Designing a nanobody against a cytoplasmic protein from Betaproteobacteria

The target was a cytoplasmic protein from Betaproteobacteria, or possibly one domain of it.

Target sequence: MNKYRLQIWQYDRLWGSFESEGPQAKFAIQDMHHRLPAEQGFQFKLFIARDEKRIIESGPAGIRLLAAEVLYEEMAWPLLIHQPA

Starting nanobody, numbered sequentially along the chain: QVQLVESGGGLVQAEGSLRLSCLVSGDIKNILSLGWYRQAPGKQREFVARISVFDNTKYADSVRGRFTISKDNSKKTLYLQMGSLQPEDTAVYYCRLDSYGVYWGQGTQVTVSS

Predicted starting complex, target first:
Amino acid sequence: MNKYRLQIWQYDRLWGSFESEGPQAKFAIQDMHHRLPAEQGFQFKLFIARDEKRIIESGPAGIRLLAAEVLYEEMAWPLLIHQPA
Amino acid sequence: QVQLVESGGGLVQAEGSLRLSCLVSGDIKNILSLGWYRQAPGKQREFVARISVFDNTKYADSVRGRFTISKDNSKKTLYLQMGSLQPEDTAVYYCRLDSYGVYWGQGTQVTVSS
């Protein structure tokens, strides 16, 4: 299941980002884009999660996850051709 | 950088059909949508059709059922198949790409005679 990050800018200043995953993520991204029109200065960068960096601790009870960092890749035109499995 | 070049416009009789093309070139990332807008003389530019990065399509009510937007990602080309054309469809048709910024083509004239 794909996880997306939409960075939102207005007049070249970062507002923040919107992250979504699950069955409705694509529709949520599209809805955010629709509701924030370019005519009001809104600009976007779209990223997709391709990997995750994990920090683990090994001990007597086995492996414990200490932290996980999602590694986002900027979506590009060729990525629009390759549909998720 | 990014260029959008429309083609396929021309003169057509009412009830006729026409297919517009928009070639997208340059180093393009973060494409959110590709779309078509049109502007008739003395009017504001209006939305016609859009296809999102996730292949969801949206149409203006005035063209729904008559126009079909599509893309060929391998050719980096956006299409607009226009059917059942009417004189009120006469306009300059513009390709629009939404990414970090908004990019417009130079437009292609479509003229529908009665």
């Amino acid at each position: 299941m794909n996880k997306y990050r939409l960075q939102i800018w207005q007049y070249d200043r970062l507002w923040g980002s919107f992250e979504s995953e699950g069955p409705q993520a694509k529709f949520a991204i599209q809805d955010m884009h629709h509701r924030l029109p370019a005519e009001q200065g809104f600009q976007f960068k779209l990223f997709i999660a391709r990997d995750e960096k994990r920090i683990i601790e090994s001990g007597p009870a086995g492996i414990r996850l200490l932290a996980a960092e999602v590694l986002y890749e900027e979506m590009a035109w060729p990525l629009l051709i390759h549909q998720p499995a | 950088q990014v260029q959008l070049v429309e083609s396929g416009g021309g003169l057509v009789q009412a009830e006729g059909s026409l297919r517009l093309s928009c070639l997208v070139s340059g180093d393009i990332k973060n494409i959110l949508s590709l779309g078509w807008y049109r502007q008739a003389p003395g009017k504001q530019r209006e939305f016609v059709a859009r296809i999102s990065v996730f292949d969801n399509t949206k149409y203006a009510d005035s063209v729904r059922g008559r126009f079909t937007i599509s893309k060929d990602n391998s050719k980096k080309t956006l299409y607009l198949q226009m059917g059942s054309l009417q004189p009120e469809d006469t306009a300059v048709y513009y390709c629009r790409l939404d990414s970090y910024g908004v990019y417009w083509g130079q437009g292609t004239q479509v003229t529908v005679s009665s």

All structures and binding outcomes here were computed, and none was measured.

Variant 1. The substitution N30S, in the binder's CDR1, gave a large predicted loss against the starting design, which remained the baseline. N30 had rested against target K45 and E74 and hydrogen-bonded to E74 and the backbones of L46 and M75. Serine is shorter but can also form hydrogen bonds. The variant could not be placed reliably on the target, so there were no new contacts to explain the loss.

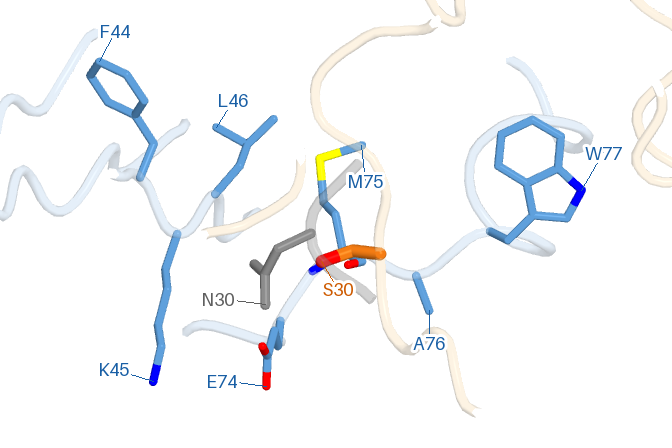
N30S laid onto the earlier design's pose near target K45, L46, E74 and M75, with the old side chain gray, the new one orange and target residues blue. Here and below, any dashes link polar atoms that lie close in one sampled model; only those that persist from model to model count as bonds in the text.

Variant 2. Y100I, in CDR3, was predicted to impair binding and was dropped. The tyrosine had lain against target W9, Q43 and K45, with a backbone hydrogen bond to F44. Isoleucine kept only the K45 contact. New contacts from binder N30 and F54 did not make up for this, suggesting that a flat ring covers these target strands better than a short, branched side chain.

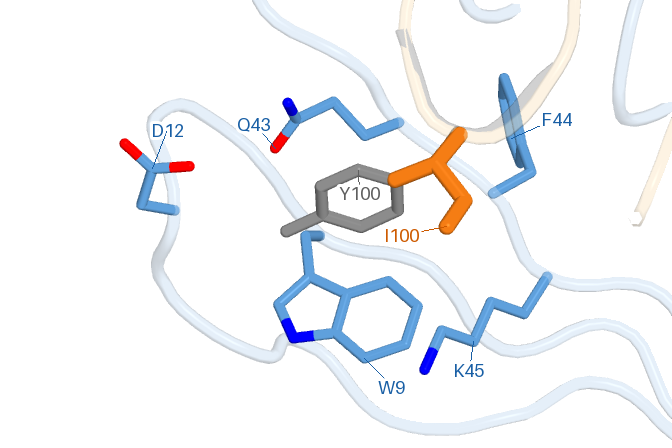
Y100I with target W9, Q43, F44 and K45.

Variant 3. With R96V in CDR3, the nanobody ranked far lower and no credible pose emerged. R96 had formed a salt bridge with E39 in a target loop. Valine has neither the charge nor the reach for that pairing, which probably helped anchor the binder. The arginine stayed.

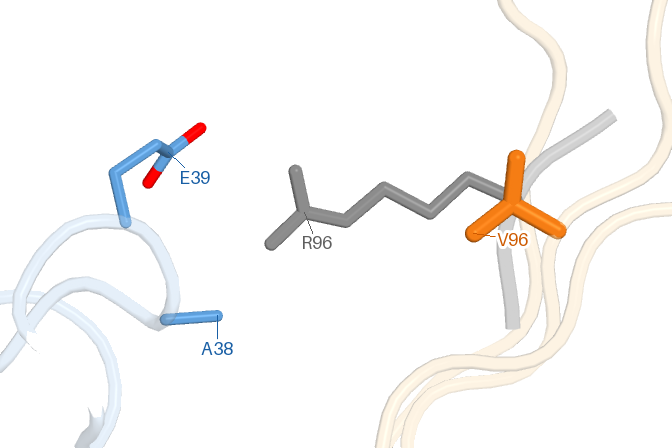
R96V with target A38 and E39.

Variant 4. K58Y in CDR2 and S99Y in CDR3 were together expected to hurt greatly, and neither was kept. The original residues had only grazed target H34 and F44, respectively. Bulky rings may have crowded these margins, but without a dependable pose the loss could not be traced to either substitution.

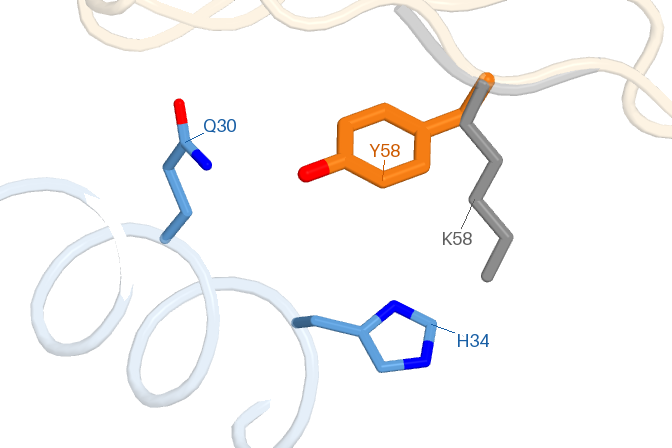
K58Y laid onto the earlier design's pose near target Q30 and H34.

Variant 5. I28T in CDR1 and Y100F in CDR3 brought a large predicted gain, and this became the baseline. I28 had only brushed target A76 and W77, whereas T28 settled against W77 and made a backbone-to-backbone hydrogen bond with it. Binder V24, in the framework, also reached W77. F100 lacked the tyrosine's backbone bond to target F44 but packed against that residue while still covering W9, Q43 and K45. The tyrosine hydroxyl thus seemed dispensable, though the gain could not be divided between the substitutions.

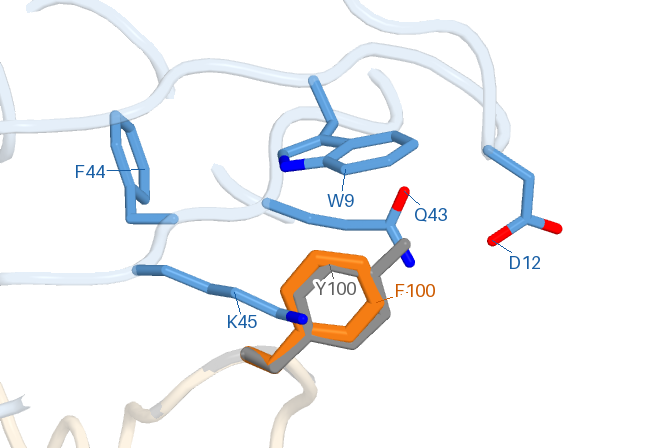
Y100F with target W9, Q43, F44 and K45.

Variant 6. The F100T variant was predicted to bind much more weakly and was discarded. Threonine hydrogen-bonded to the backbone of target F44 but gave up all the ring's packing. Binder K29 and V53 also lost contact with target E74 and L46, respectively. A small polar side chain was apparently a poor exchange for broad aromatic coverage.

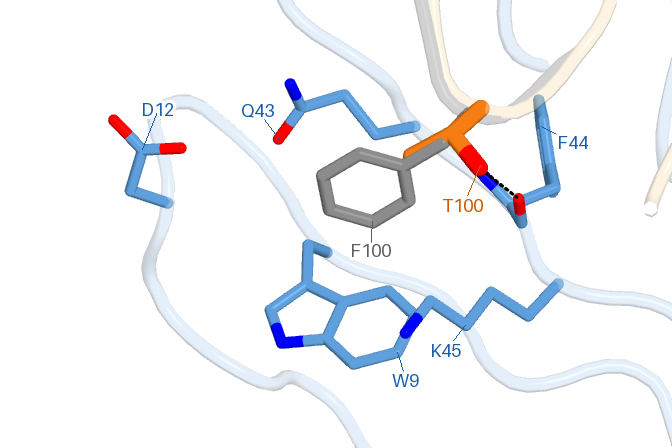
F100T with target W9, Q43, F44 and K45.

Variant 7. Combining L32Y in CDR1, F54D and N56Y in CDR2, and R96N in CDR3 produced a large predicted loss, and the baseline stood. L32 had packed against target H33 and F44, F54 against Y4, K26, I29 and Q30, and N56 had hydrogen-bonded to Q30. The variant replaced the ring at 54 with a charge, enlarged positions 32 and 56, and removed the partner of target E39. Any of these could have contributed, and no reliable pose distinguished them.

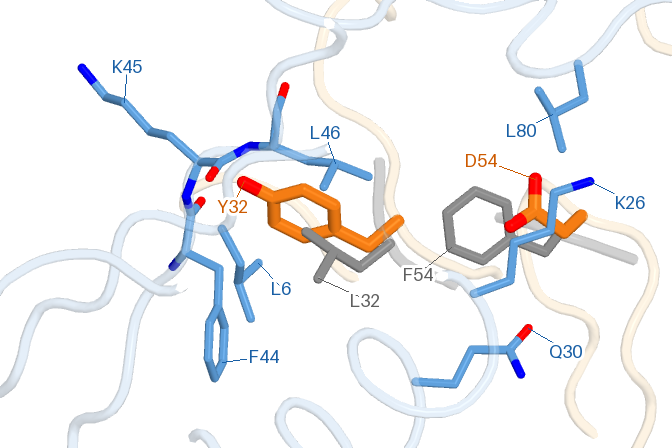
L32Y and F54D laid onto the earlier design's pose near target K26, Q30, F44 and L46.

Variant 8. L32F and S33P in CDR1, F54Y in CDR2 and S99F in CDR3 ranked far lower as a group and were set aside. Binder L32 and F54 had been well packed, while S33 and S99 had only skimmed target H33 and F44. The added bulk may not have fitted, and proline may have distorted CDR1. The model found no convincing complex, so these remained guesses.

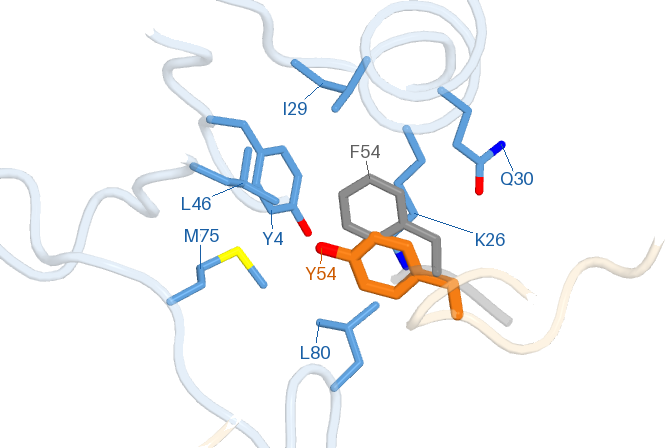
F54Y laid onto the earlier design's pose near target Y4, K26, I29 and Q30.

Variant 9. G101R, in CDR3, was predicted to improve binding and joined the baseline. Glycine had made no lasting contact with the target, while arginine formed a salt bridge with D12 in a target loop. As this was the only substitution, the gain belonged to it, most likely because a long, positive side chain could reach a previously unused acidic residue.

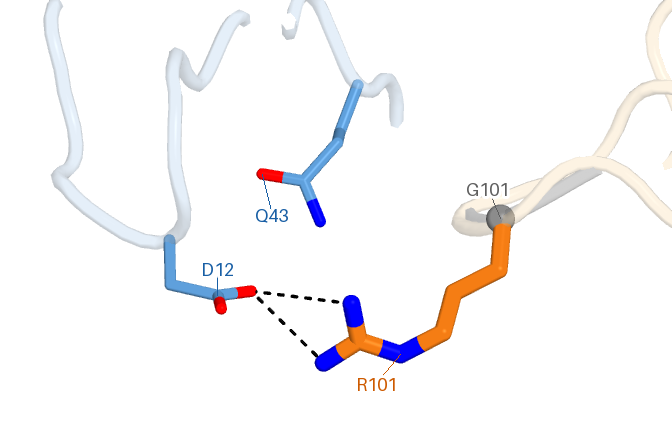
G101R with target D12 and Q43.

Variant 10. D98E and F100I, both in CDR3, were expected to hurt substantially and were not retained. E98 preserved the aspartate's hydrogen bond and packing with target H33, but I100 lost W9 and Q43 and touched only K45. Elsewhere, binder L32 and V53 gained packing and S52 lost some. The echo of variant 2 pointed toward the missing ring, although a cost from the longer glutamate could not be excluded.

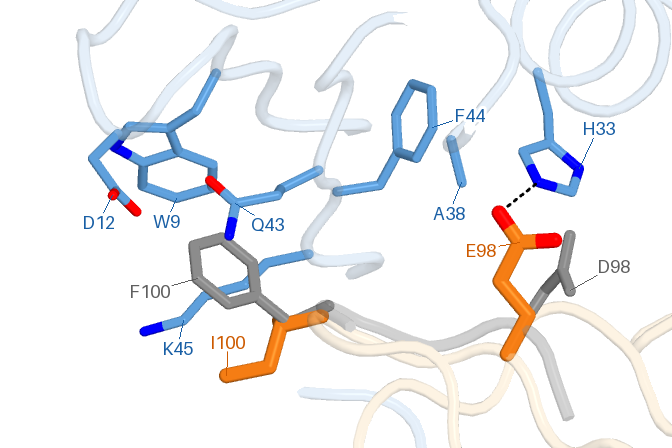
D98E and F100I with target W9, H33, Q43 and K45.

Variant 11. A large predicted loss followed R96L and F100P in CDR3, leaving the baseline unchanged. No trustworthy pose was obtained. Leucine could not form the salt bridge with target E39, and proline could hardly span W9, Q43 and K45. Earlier single substitutions had shown each position to be sensitive, so both plausibly contributed.

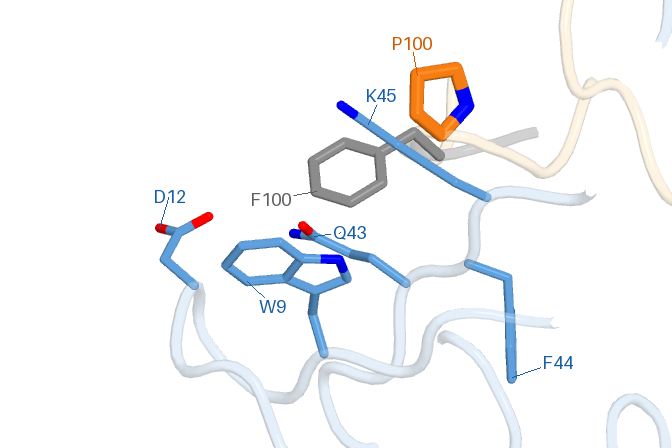
F100P with target W9, Q43, F44 and K45.

Variant 12. N30L in CDR1 with F54L in CDR2 was predicted to impair binding severely, and both were dropped. Leucine at 30 had no polar side-chain group to offer target E74 or the L46 backbone. At 54 it presented less surface than the ring that had lain against target Y4 and the helix. The binder's placement was too uncertain to tell which mattered more.

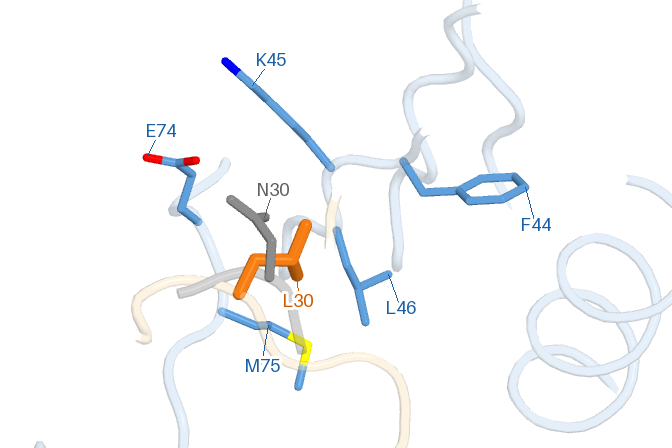
N30L laid onto the earlier design's pose near target K45, L46, E74 and M75.

Variant 13. N30S and I31V in CDR1, N56D in CDR2 and S99A in CDR3 together ranked higher and formed the new baseline. S30 kept the asparagine's hydrogen bonds and added packing against target L46 and E74. V31 still touched target W77, while D56 and A99 stayed peripheral, like their predecessors. Framework residue K76 gained contact with target P78, and binder V53 loosened from L46. No one substitution could be credited. Since N30S alone had ranked far lower in variant 1, its effect appeared to depend on the surrounding sequence.

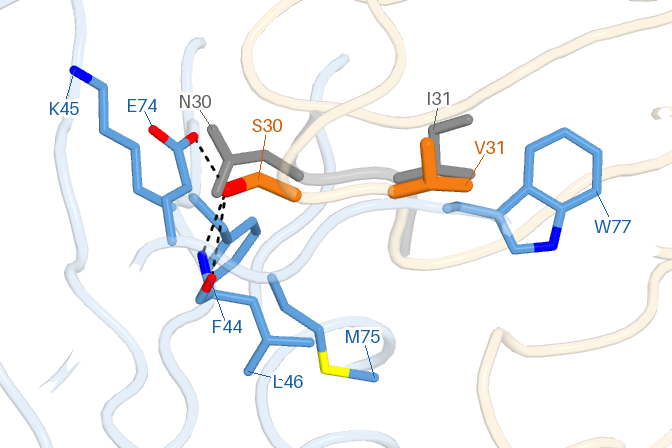
N30S and I31V with target K45, L46, E74, M75 and W77.

Variant 14. The variant carrying S30M, L32G and L34V in CDR1 and V53I in CDR2 was predicted to bind far more weakly and was abandoned. M30 lost the serine's hydrogen bonds and touched target W77 instead, while G32 gave up the packing against H33, F44 and L46. V34 still met W77 and I53 packed against L46, but binder T28, V31 and K76 all lost their packing on W77. The likeliest reading was that CDR1 had lost both its polar anchor and its nonpolar support.

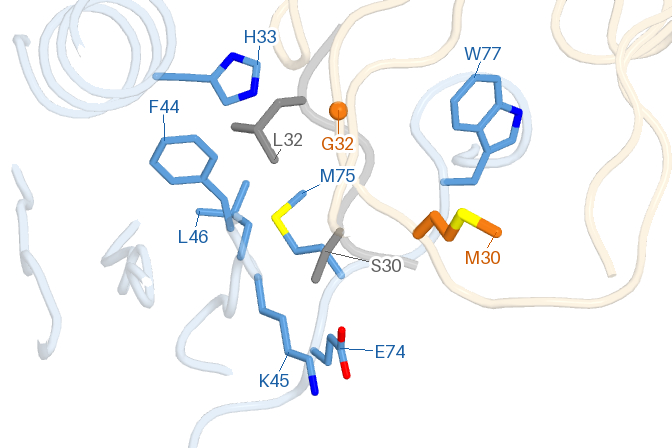
S30M and L32G with target H33, F44, L46, E74 and W77.

Variant 15. T28I and S30N in CDR1, V53F in CDR2 and A99T in CDR3 gave a predicted loss and were not carried forward. I28 touched target W77 without the threonine's hydrogen bonds, N30 kept the bonds of S30 but lost packing against L46, and T99 stayed marginal. The pose shifted as F53 took up target Y4, K26, I29 and L46, while binder F54 left Y4 and I29 and met F27. Binder R50 and D56 also gained contacts, and S52 lost packing. The new ring may have displaced its neighbor, but it was not tested alone.

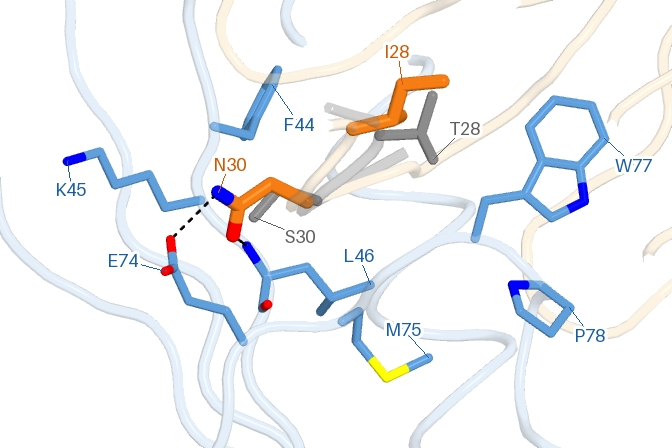
T28I and S30N with target L46, E74, M75 and W77.

Variant 16. D55G, in CDR2, left predicted binding about the same, and the baseline kept its aspartate. Neither residue made persistent contact with the target, which probably explained the indifference.

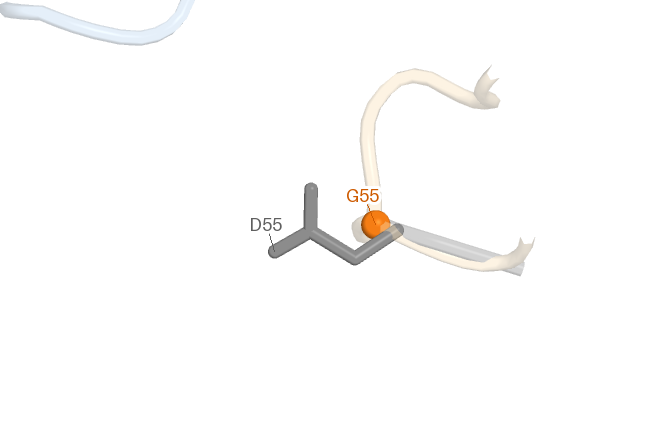
D55G, with no target residue close enough to be drawn.

Variant 17. T28I and K29S, in CDR1, made no appreciable predicted difference and were not adopted. I28 lost the threonine side chain's hydrogen bond to target W77 but kept the packing and the backbone-to-backbone bond. S29 touched target E74 as lysine had, and framework residue K71 lost contact with W77. Neither the hydroxyl at 28 nor the charge at 29 seemed essential in this setting.

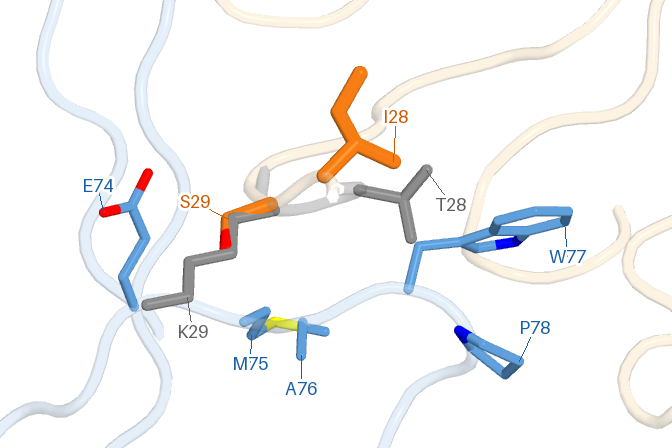
T28I and K29S with target E74, A76 and W77.

The best design was variant 13, which carried I28T, N30S, I31V, N56D, S99A, Y100F and G101R. It ranked far higher than the start, and its interface was predicted with confidence.

Final sequence: QVQLVESGGGLVQAEGSLRLSCLVSGDTKSVLSLGWYRQAPGKQREFVARISVFDDTKYADSVRGRFTISKDNSKKTLYLQMGSLQPEDTAVYYCRLDAFRVYWGQGTQVTVSS

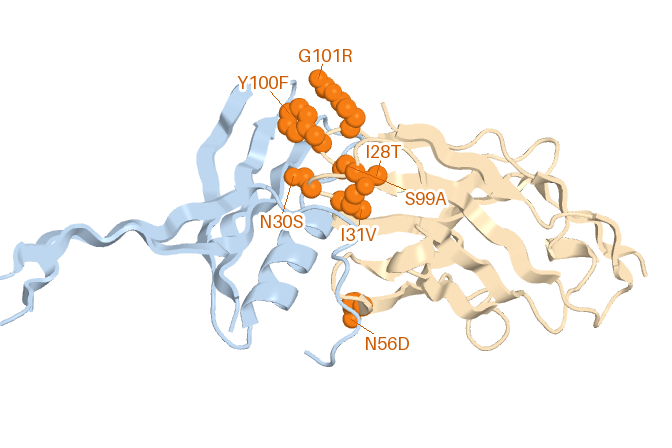
The whole final complex, with the target pale blue, the binder pale orange and side chains that differ from the start as orange spheres.

In CDR3, the predictions favored an aromatic ring at binder position 100, across target W9, Q43 and K45, and arginines at 96 and 101, paired with target E39 and D12. These positions had the clearest support, because each was tested alone. Binder D98 also hydrogen-bonded to target H33.

In CDR1, they favored a small hydrogen-bonding residue at 30, facing target E74 and the L46 backbone, with serine or asparagine depending on context. Binder L32 supplied nonpolar packing against target H33, F44 and L46, while T28, V31, L34 and nearby framework residues surrounded target W77. In CDR2, the preferred designs kept F54 against target Y4 and the helix, with S52 bonded to target Q30.

The predictions argued against removing the ring at binder position 100 or the charge at 96. On weaker evidence from combined substitutions, they also disfavored nonpolar residues at 30, replacement of L32 or F54, and added rings at 53 or 99.